# Single edits to a nanobody designed against Peptidase M15

## The starting design

The starting design was a 121-residue nanobody (VHH) that sat against its target, Peptidase M15, using all three complementarity-determining regions (CDRs) and part of its framework. All structures and all effects on binding described here were computed rather than measured.

Target sequence: MSFSPQEFACKCGKCGKGFAEMQPTLLSKLNQARQLAGVPFVITSAYRCEEHNRRVGGTPNSAHLRGYAVDIKIQNSMVAMSMLKAFISAGFNRIGYNSRTKFFHVDCDPSLPQNTFFDY

Starting binder sequence: EVQLLESGGGLVQPGGSLRLSCAASGFTFSEYSDYWVRQAPGKGPEWVSTIWPKNSLIYYADSVKGRFTISRDNSKNTLYLQMNSLRAEDTAVYYCAKVERKGGSLISTYRGQGTLVTVSS

Here is the predicted structure of the unmutated complex.
């Protein structure tokens, strides 16, 4: 596994949840995407407990609550293109983009609308 | 009602060993994973190890890899953590947890009350 488990910890700092709540299918796709992209992945959010999700403005049905999602920092537009190609090739079909705060959201949550690209 | 009860903690010298147990009862769900998390005095929680029984997937934190072994006894619904080569930094309250899922959805994470491990000379 190319990621440290601590990278998935809930940012609340007190619930103790994180890596154990992540879905193995998400971890597998994420590892594949990182290999394909050939650039560093800086995870800014992964598992969120309900309290933390609410605090950061996440929706009540967020894929982060179920361990299906990560947010990844974008350093520049060339890196963004490399990441996007890698996410699609690794089988992510739910991709969010935030141009203001410069990150991608990717998830493989089967309970949410599939084949979606969205902005924030 | 899901119940998790940890046991096996205590005082041990550096280099020693302990085996923690977590007896689980009151559940009927078949999609789950089990894990250990620890919290040292004055620090935030630290994930230790996870087992996914259905897929036989096991993960360890780098800080415990090679020293700790997670296992289960399915006939007793008991999760274990064999801790060898203990160090002072392993001193913490150890909690077991069970993550209930259904069709991919996270239903709940259940946590026990914890058992104290003190590694001290």
């Amino acid at each position: 596994m190319s990621f440290s488990p601590q990278e998935f910890a809930c940012k609340c700092g007190k619930c103790g949840k994180g890596f154990a709540e992540m879905q193995p299918t998400l971890l597998s796709k994420l590892n594949q995407a990182r290999q394909l992209a050939g650039v560093p992945f800086v995870i800014t959010s992964a598992y969120r407990c309900e309290e933390h999700n609410r605090r950061v403005g996440g929706t009540p049905n967020s894929a982060h609550l179920r361990g299906y999602a990560v947010d990844i920092k974008i350093q520049n537009s060339m890196v963004a293109m490399s990441m996007l190609k890698a996410f699609i090739s690794a089988g992510f079909n739910r991709i969010g983009y935030n141009s203001r705060t410069k990150f991608f959201h990717v998830d493989c949550d089967p309970s949410l609308p599939q084949n979606t690209f969205f902005d924030y | 009602e899901v119940q998790l009860l940890e046991s096996g903690g205590g005082l041990v010298q550096p280099g020693g060993s302990l085996r923690l147990s977590c007896a689980a009862s009151g559940f009927t769900f078949s999609e789950y994973s089990d894990y250990w998390v620890r919290q040292a005095p004055g620090k935030g929680p630290e994930w230790v190890s996870t087992i996914w029984p259905k897929n036989s997937l096991i993960y360890y934190a780098d800080s415990v890899k090679g020293r700790f072994t997670i296992s289960r006894d399915n006939s007793k619904n008991t999760l274990y953590l064999q801790m060898n080569s203990l160090r002072a930094e392993d001193t913490a309250v150890y909690y077991c947890a069970k993550v209930e899922r259904k069709g991919g959805s996270l239903i709940s994470t259940y946590r026990g009350q914890g058992t104290l491990v003190t590694v001290s000379s």

Residues are numbered sequentially along each chain, not by an antibody scheme. In the binder's CDR1, Tyr35 lay against target Ala20 and hydrogen-bonded to Glu21. Framework Pro45 met target Gly16, and framework Trp47 covered target Pro5 and Phe19. In CDR2, Trp52 and Leu57 rested on target Pro24, and Tyr59 on target Phe19.

In CDR3, Arg101 hydrogen-bonded to the backbone of target Glu21 and Arg66, while the backbone of Gly104 bonded to target Gln23. Leu106 of the same loop touched target Glu21, and Thr109 leaned on target Lys17 while hydrogen-bonding to Glu21. Each step made one edit to the current lead, the best design up to that point, and was compared with it.

## Step 1: Y35A

Binder Tyr35, which contacted target Ala20 and hydrogen-bonded to Glu21, was cut back to alanine. The variant's predicted engagement with the target faded sharply, and the edit was dropped. No reliable bound structure emerged. A methyl group can neither fill the space of an aromatic ring nor donate a hydrogen bond to a carboxylate, so either loss may have contributed.

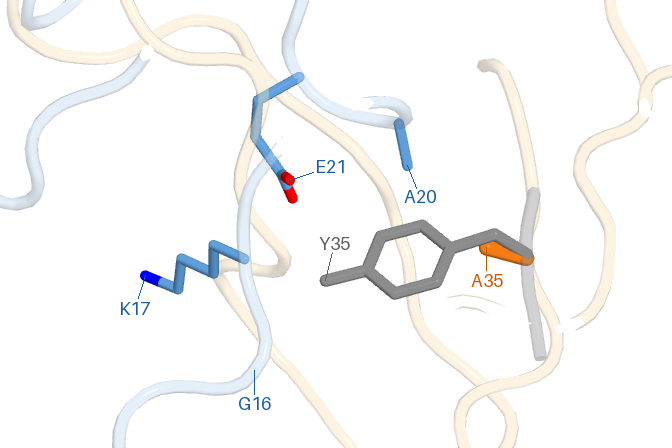
Y35A is overlaid on the earlier pose, with the old side chain in gray, the new one in orange and target Gly16, Lys17, Ala20 and Glu21 in blue. Throughout, dashed lines are the polar contacts of just the one model drawn; some don't hold up in repeat predictions, and the text doesn't count them.

## Step 2: S105R

Ser105 in CDR3, which only grazed target Arg66, became arginine. Carrying S105R, the binder was predicted to bind much like the current lead, so serine stayed. The arginine merely brushed target Gln23 and Tyr68. Elsewhere, binder Pro45 reached target Gly13, binder Val99 and Arg101 gained contacts with target Ala20, and binder Leu57 left target Pro24. The long, charged side chain apparently found little to hold.

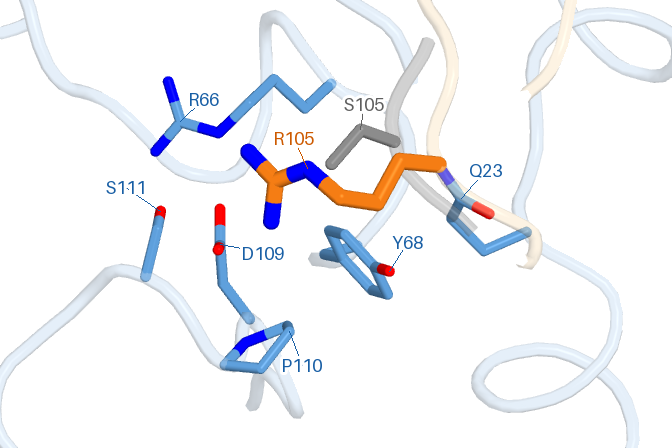
S105R is shown on the new pose, near target Gln23, Arg66 and Tyr68.

## Step 3: Y35N

Asparagine replaced binder Tyr35, the CDR1 partner of target Ala20 and Glu21. With Y35N, the binder was expected to bind far less tightly, and tyrosine was retained. The variant could not be placed on the target with confidence. Asparagine can donate hydrogen bonds but is much shorter than tyrosine. Together with the alanine result, this suggested that the position needed the ring's bulk, its reach toward Glu21, or both.

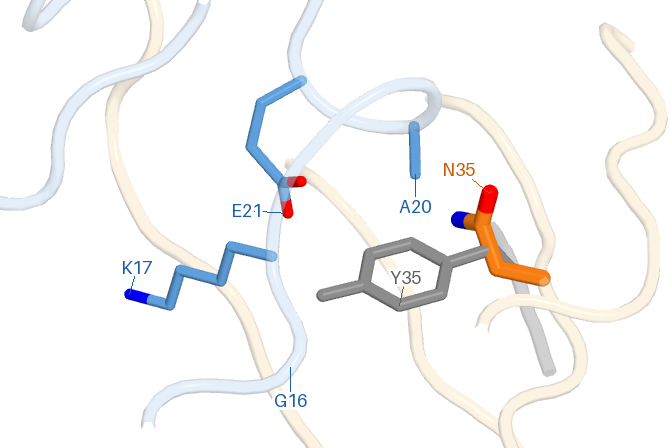
Y35N is shown with target Gly16, Lys17, Ala20 and Glu21.

## Step 4: R101N

Arg101 in CDR3, hydrogen-bonded to the backbone of target Glu21 and Arg66, was changed to asparagine. The prediction marked R101N as strongly affinity-reducing, and it was set aside. The modelled complex was too uncertain to assign contacts. Arginine carries several hydrogen-bond donors at the end of a long chain, and a short amide probably could not span the same backbone carbonyls.

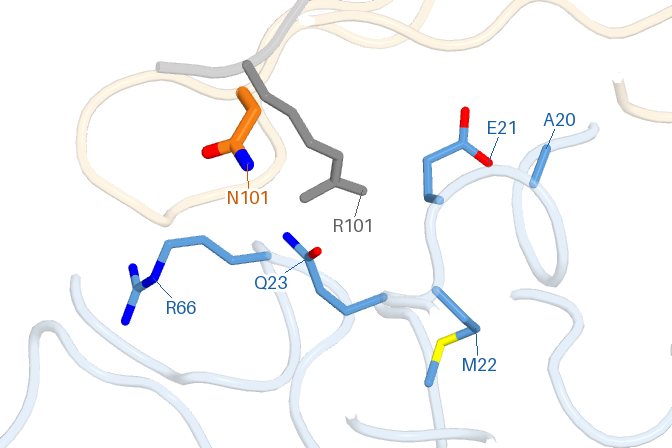
R101N is overlaid on the earlier pose beside target Ala20, Glu21, Met22, Gln23 and Arg66.

## Step 5: G104D

Gly104 in CDR3, whose backbone bonded to target Gln23, became aspartate. Weaker binding was computed for G104D, and the current lead stood. No dependable pose was obtained. Glycine permits backbone angles that other residues disfavor, so aspartate may have distorted the loop, although its added bulk or charge could also have been responsible.

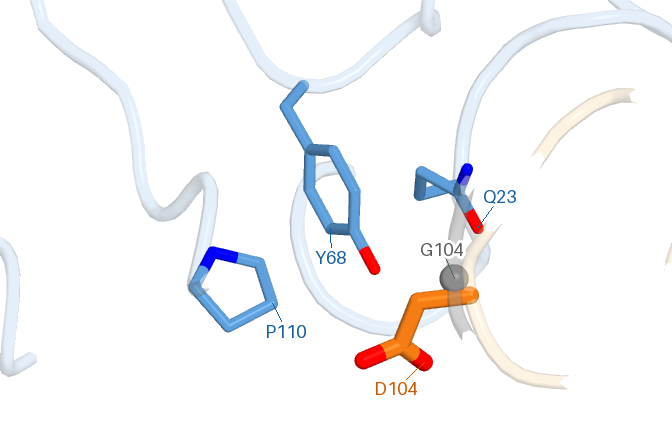
G104D is shown near target Gln23, Tyr68 and Pro110.

## Step 6: S30T

Ser30 in CDR1, which had no consistent contact with the target, was changed to threonine. With S30T in place, the target was predicted to be engaged better, and the variant became the current lead.

Thr30 made no lasting contact either, but the interface shifted elsewhere. Binder Thr50 and Trp52 gained contact with target Phe19 as binder Trp47 lost it. Binder Pro45 reached target Gly13, and binder Leu57 left target Pro24. An indirect effect on loop shape was possible, but the contacts at the edited site did not explain the gain.

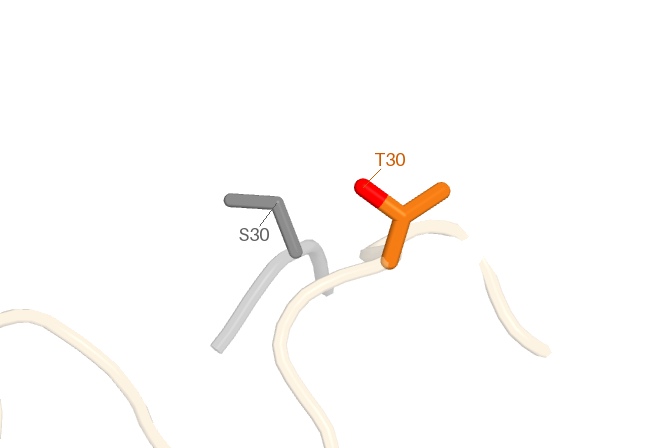
S30T is shown on the new pose, with no target residue close enough to be drawn.

## Step 7: R101Y

In the current lead, binder Arg101 hydrogen-bonded to target Gln23 and to the backbone of Ala20, Glu21 and Met22. This step replaced it with tyrosine. The variant's modelled engagement fell steeply, and arginine was kept. No well-defined complex resulted. Tyrosine is large, but its rigid ring and single hydroxyl were unlikely to reproduce that network of bonds.

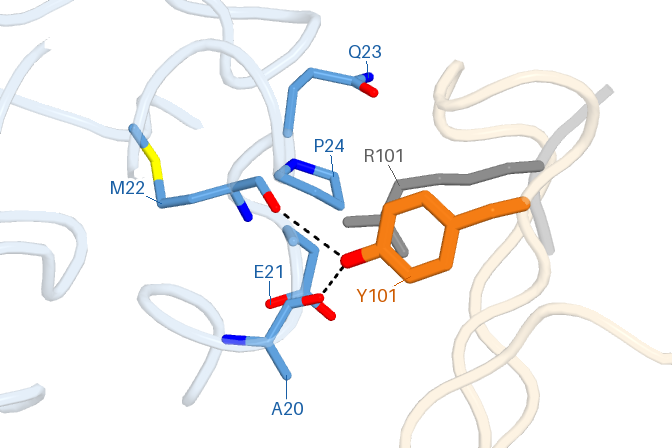
R101Y is shown beside the target stretch from Ala20 to Pro24.

## Step 8: R101S

The same CDR3 arginine, with its bonds to target Ala20 through Gln23, was next changed to serine. Carrying R101S, the binder was predicted to bind far worse than the current lead, and the edit was discarded. Its position on the target was uncertain. An amide, an aromatic ring and a small hydroxyl had all fallen short, which suggested that the site needed arginine's combination of reach, multiple donors and positive charge.

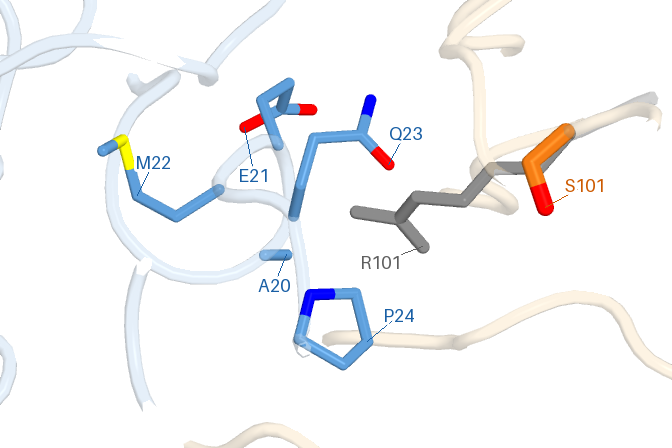
R101S is shown with target Ala20, Glu21, Met22, Gln23 and Pro24.

## Step 9: T109S

Thr109 in CDR3, which lay against target Lys17 and Glu21 and hydrogen-bonded to the latter, became serine. With T109S, the binder was expected to bind much less tightly, so threonine remained. Ser109 preserved the Lys17 contact and the hydrogen bond but no longer packed against Glu21. Threonine's methyl group probably supplied that packing and may also have held the hydroxyl in a favorable orientation.

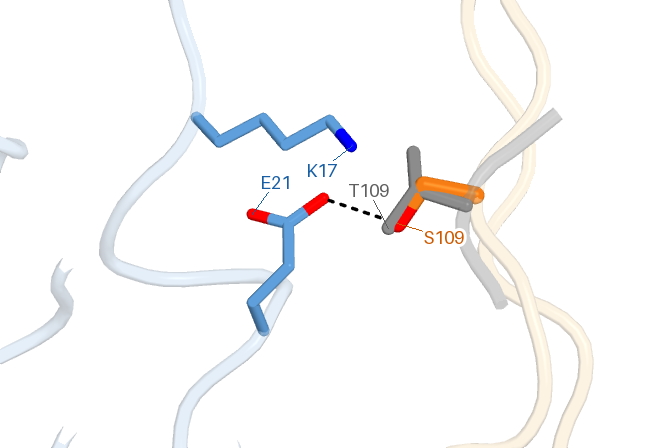
T109S is shown with target Lys17 and Glu21.

## Step 10: V99I

Val99 in CDR3, nestled against target Ala20 and Glu21, was enlarged to isoleucine. V99I was classed as strongly affinity-reducing in the prediction and was not carried forward. The variant had no trustworthy bound pose. Both residues are hydrophobic and beta-branched, so the likeliest explanation was a space too tight for one more carbon.

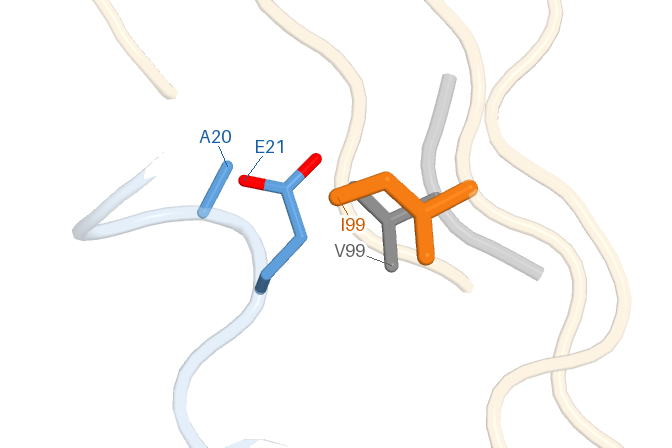
V99I is shown with target Ala20 and Glu21.

## Step 11: Y59F

Tyr59 in CDR2, which rested on target Pro5 and Phe19, was changed to phenylalanine, removing its hydroxyl. Much weaker binding was computed for Y59F, and the current lead was unchanged. Phe59 still touched both target residues and also reached Met1, so the contacts did not account for the loss. The hydroxyl appeared to matter, although it had shown no hydrogen bond to the target.

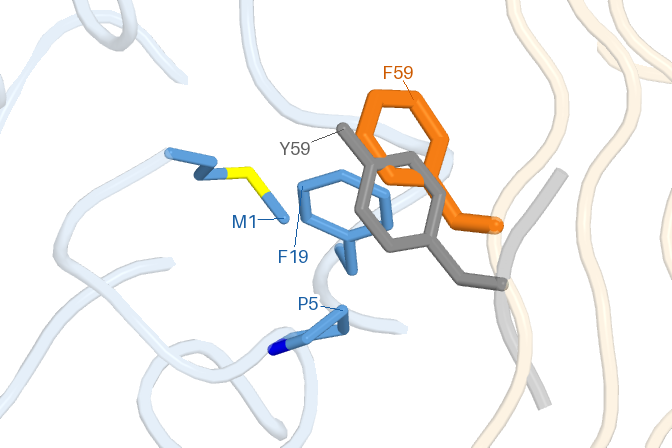
Y59F is shown with target Met1, Pro5 and Phe19.

## Step 12: S33T

Ser33 in CDR1, in contact with target Ala20, became threonine. With S33T in place, the modelled binder engaged the target better, and this variant, which also carried S30T, became the current lead. Thr33 touched the same alanine and gained no new partner. Its extra methyl group may have fitted more closely against that small nonpolar side chain or steadied the local backbone.

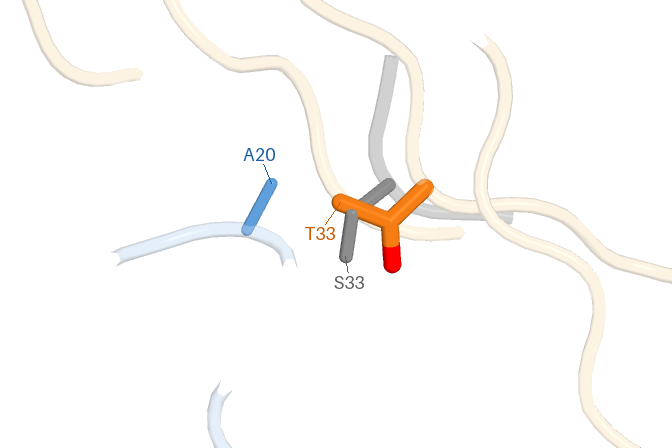
S33T is shown beside target Ala20.

## Step 13: S105G

Ser105 in CDR3, now in marginal contact with target Gln23, was changed to glycine. The variant's predicted engagement intensified, and S105G joined S30T and S33T in the current lead.

The backbone of Gly105 hydrogen-bonded to target Gln23, while binder Gly104 and Arg101 gave up their bonds to that residue. Arg101 also lost its bond to the backbone of target Glu21 but settled against Pro24, and binder Ile107 gained contact with target Glu21. Since arginine at position 105 had made little difference, the benefit probably came from glycine's backbone freedom, which could have let the loop reseat itself.

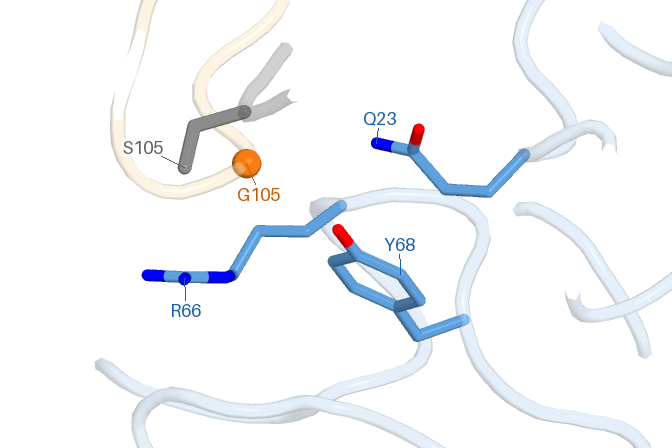
S105G is shown with target Gln23, Arg66 and Tyr68.

## Step 14: I107L

Ile107 in CDR3, which lay against target Glu21, was exchanged for leucine. Carrying I107L, the binder was predicted to bind about as well as the current lead, and isoleucine stayed. Leu107 kept the Glu21 contact and added one with target Arg66. The position seemed to accept either branching pattern, and the extra contact brought no evident benefit.

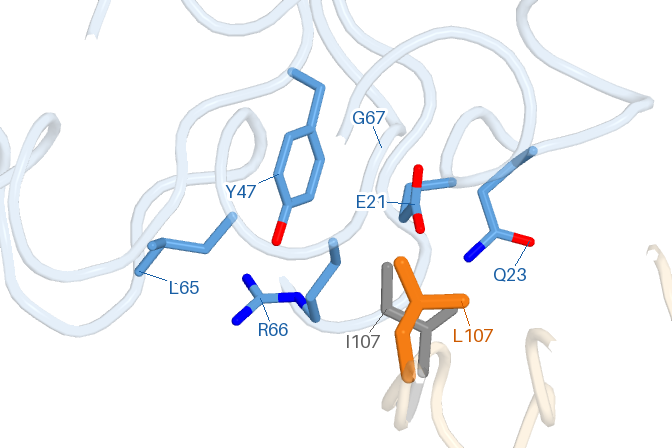
I107L is shown among target Glu21, Gln23, Tyr47, Leu65 and Arg66.

## Step 15: T109Y

Tyrosine replaced binder Thr109, which still touched target Lys17 and Glu21 and hydrogen-bonded to the glutamate. With T109Y, the binder was expected to bind far less tightly, and the edit was rejected. No reliable arrangement of the complex was found. The ring probably crowded the site and carried the hydroxyl out of position. As the smaller serine had also fared badly, the site appeared to depend on threonine's particular shape.

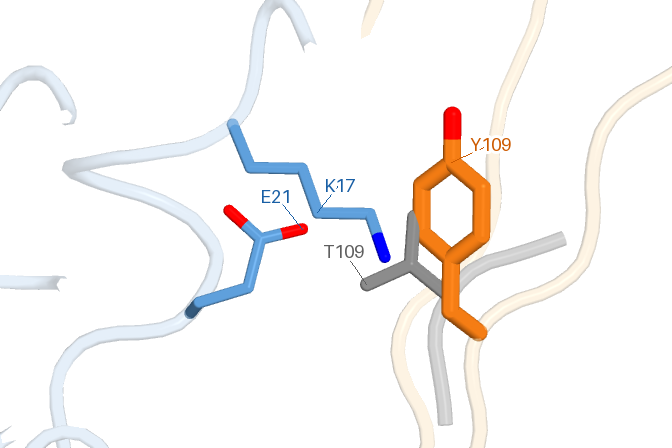
T109Y is shown with target Lys17 and Glu21.

## Step 16: V99W

Binder Val99, in contact with target Ala20 and Glu21, was changed to tryptophan. V99W was predicted to be strongly affinity-reducing, and valine was retained. The variant could not be positioned with any certainty. As with isoleucine, the result was consistent with a snug site that had no room for a larger side chain.

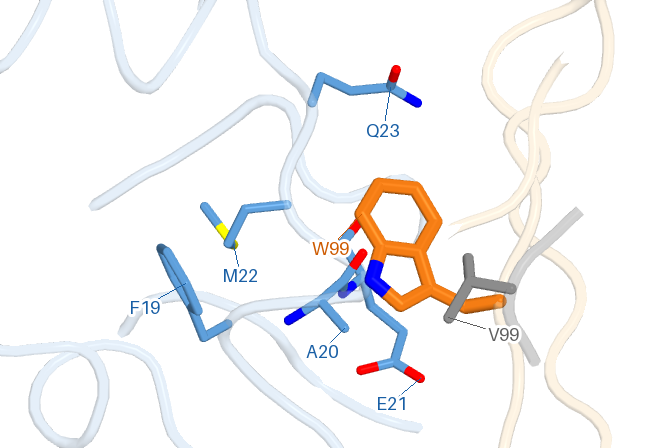
V99W is overlaid on the earlier pose beside the target stretch from Phe19 to Gln23.

## The resulting design

The best design of the series carried S30T, S33T and S105G. It was predicted to bind far better than the starting design, and its interface was modelled with confidence.

Final binder sequence: EVQLLESGGGLVQPGGSLRLSCAASGFTFTEYTDYWVRQAPGKGPEWVSTIWPKNSLIYYADSVKGRFTISRDNSKNTLYLQMNSLRAEDTAVYYCAKVERKGGGLISTYRGQGTLVTVSS

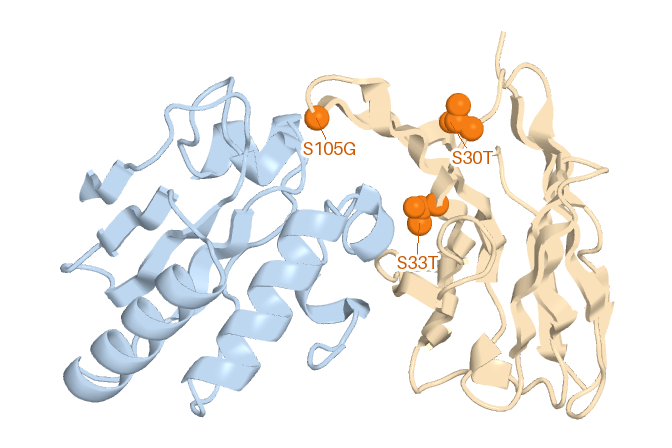
The whole final complex is shown with the target in pale blue, the binder in pale orange and the side chains that differ from the start as orange spheres.

## What this target wants from a binder

The predictions favored a binder that fitted closely around target Ala20 and Glu21. Binder Tyr35 and Thr109 each combined packing with a hydrogen bond to the glutamate, while Val99 supplied a compact hydrophobic surface. Threonine was preferred to serine at binder position 33, and either isoleucine or leucine served at 107. Beside this patch, the predictions favored arginine at binder position 101 to bond with the target backbone, and glycines at 104 and 105, whose own backbones bonded to target Arg66 and Gln23 in the final design.

The binder's aromatic Trp47, Trp52 and Tyr59 covered a largely nonpolar target surface including Pro5, Phe19 and Pro24. Of these binder residues only Tyr59 was varied, and tyrosine was strongly preferred to phenylalanine. Threonine was also favored at binder position 30, although it made no steady contact with the target.

The predictions argued against shortening Tyr35, replacing Arg101 with a neutral polar residue, enlarging Val99, making Thr109 smaller or larger, and placing aspartate at 104. Chemical similarity was no guarantee of tolerance, since a single methyl or hydroxyl group at binder position 59, 99 or 109 was enough to cause a large loss in predicted binding.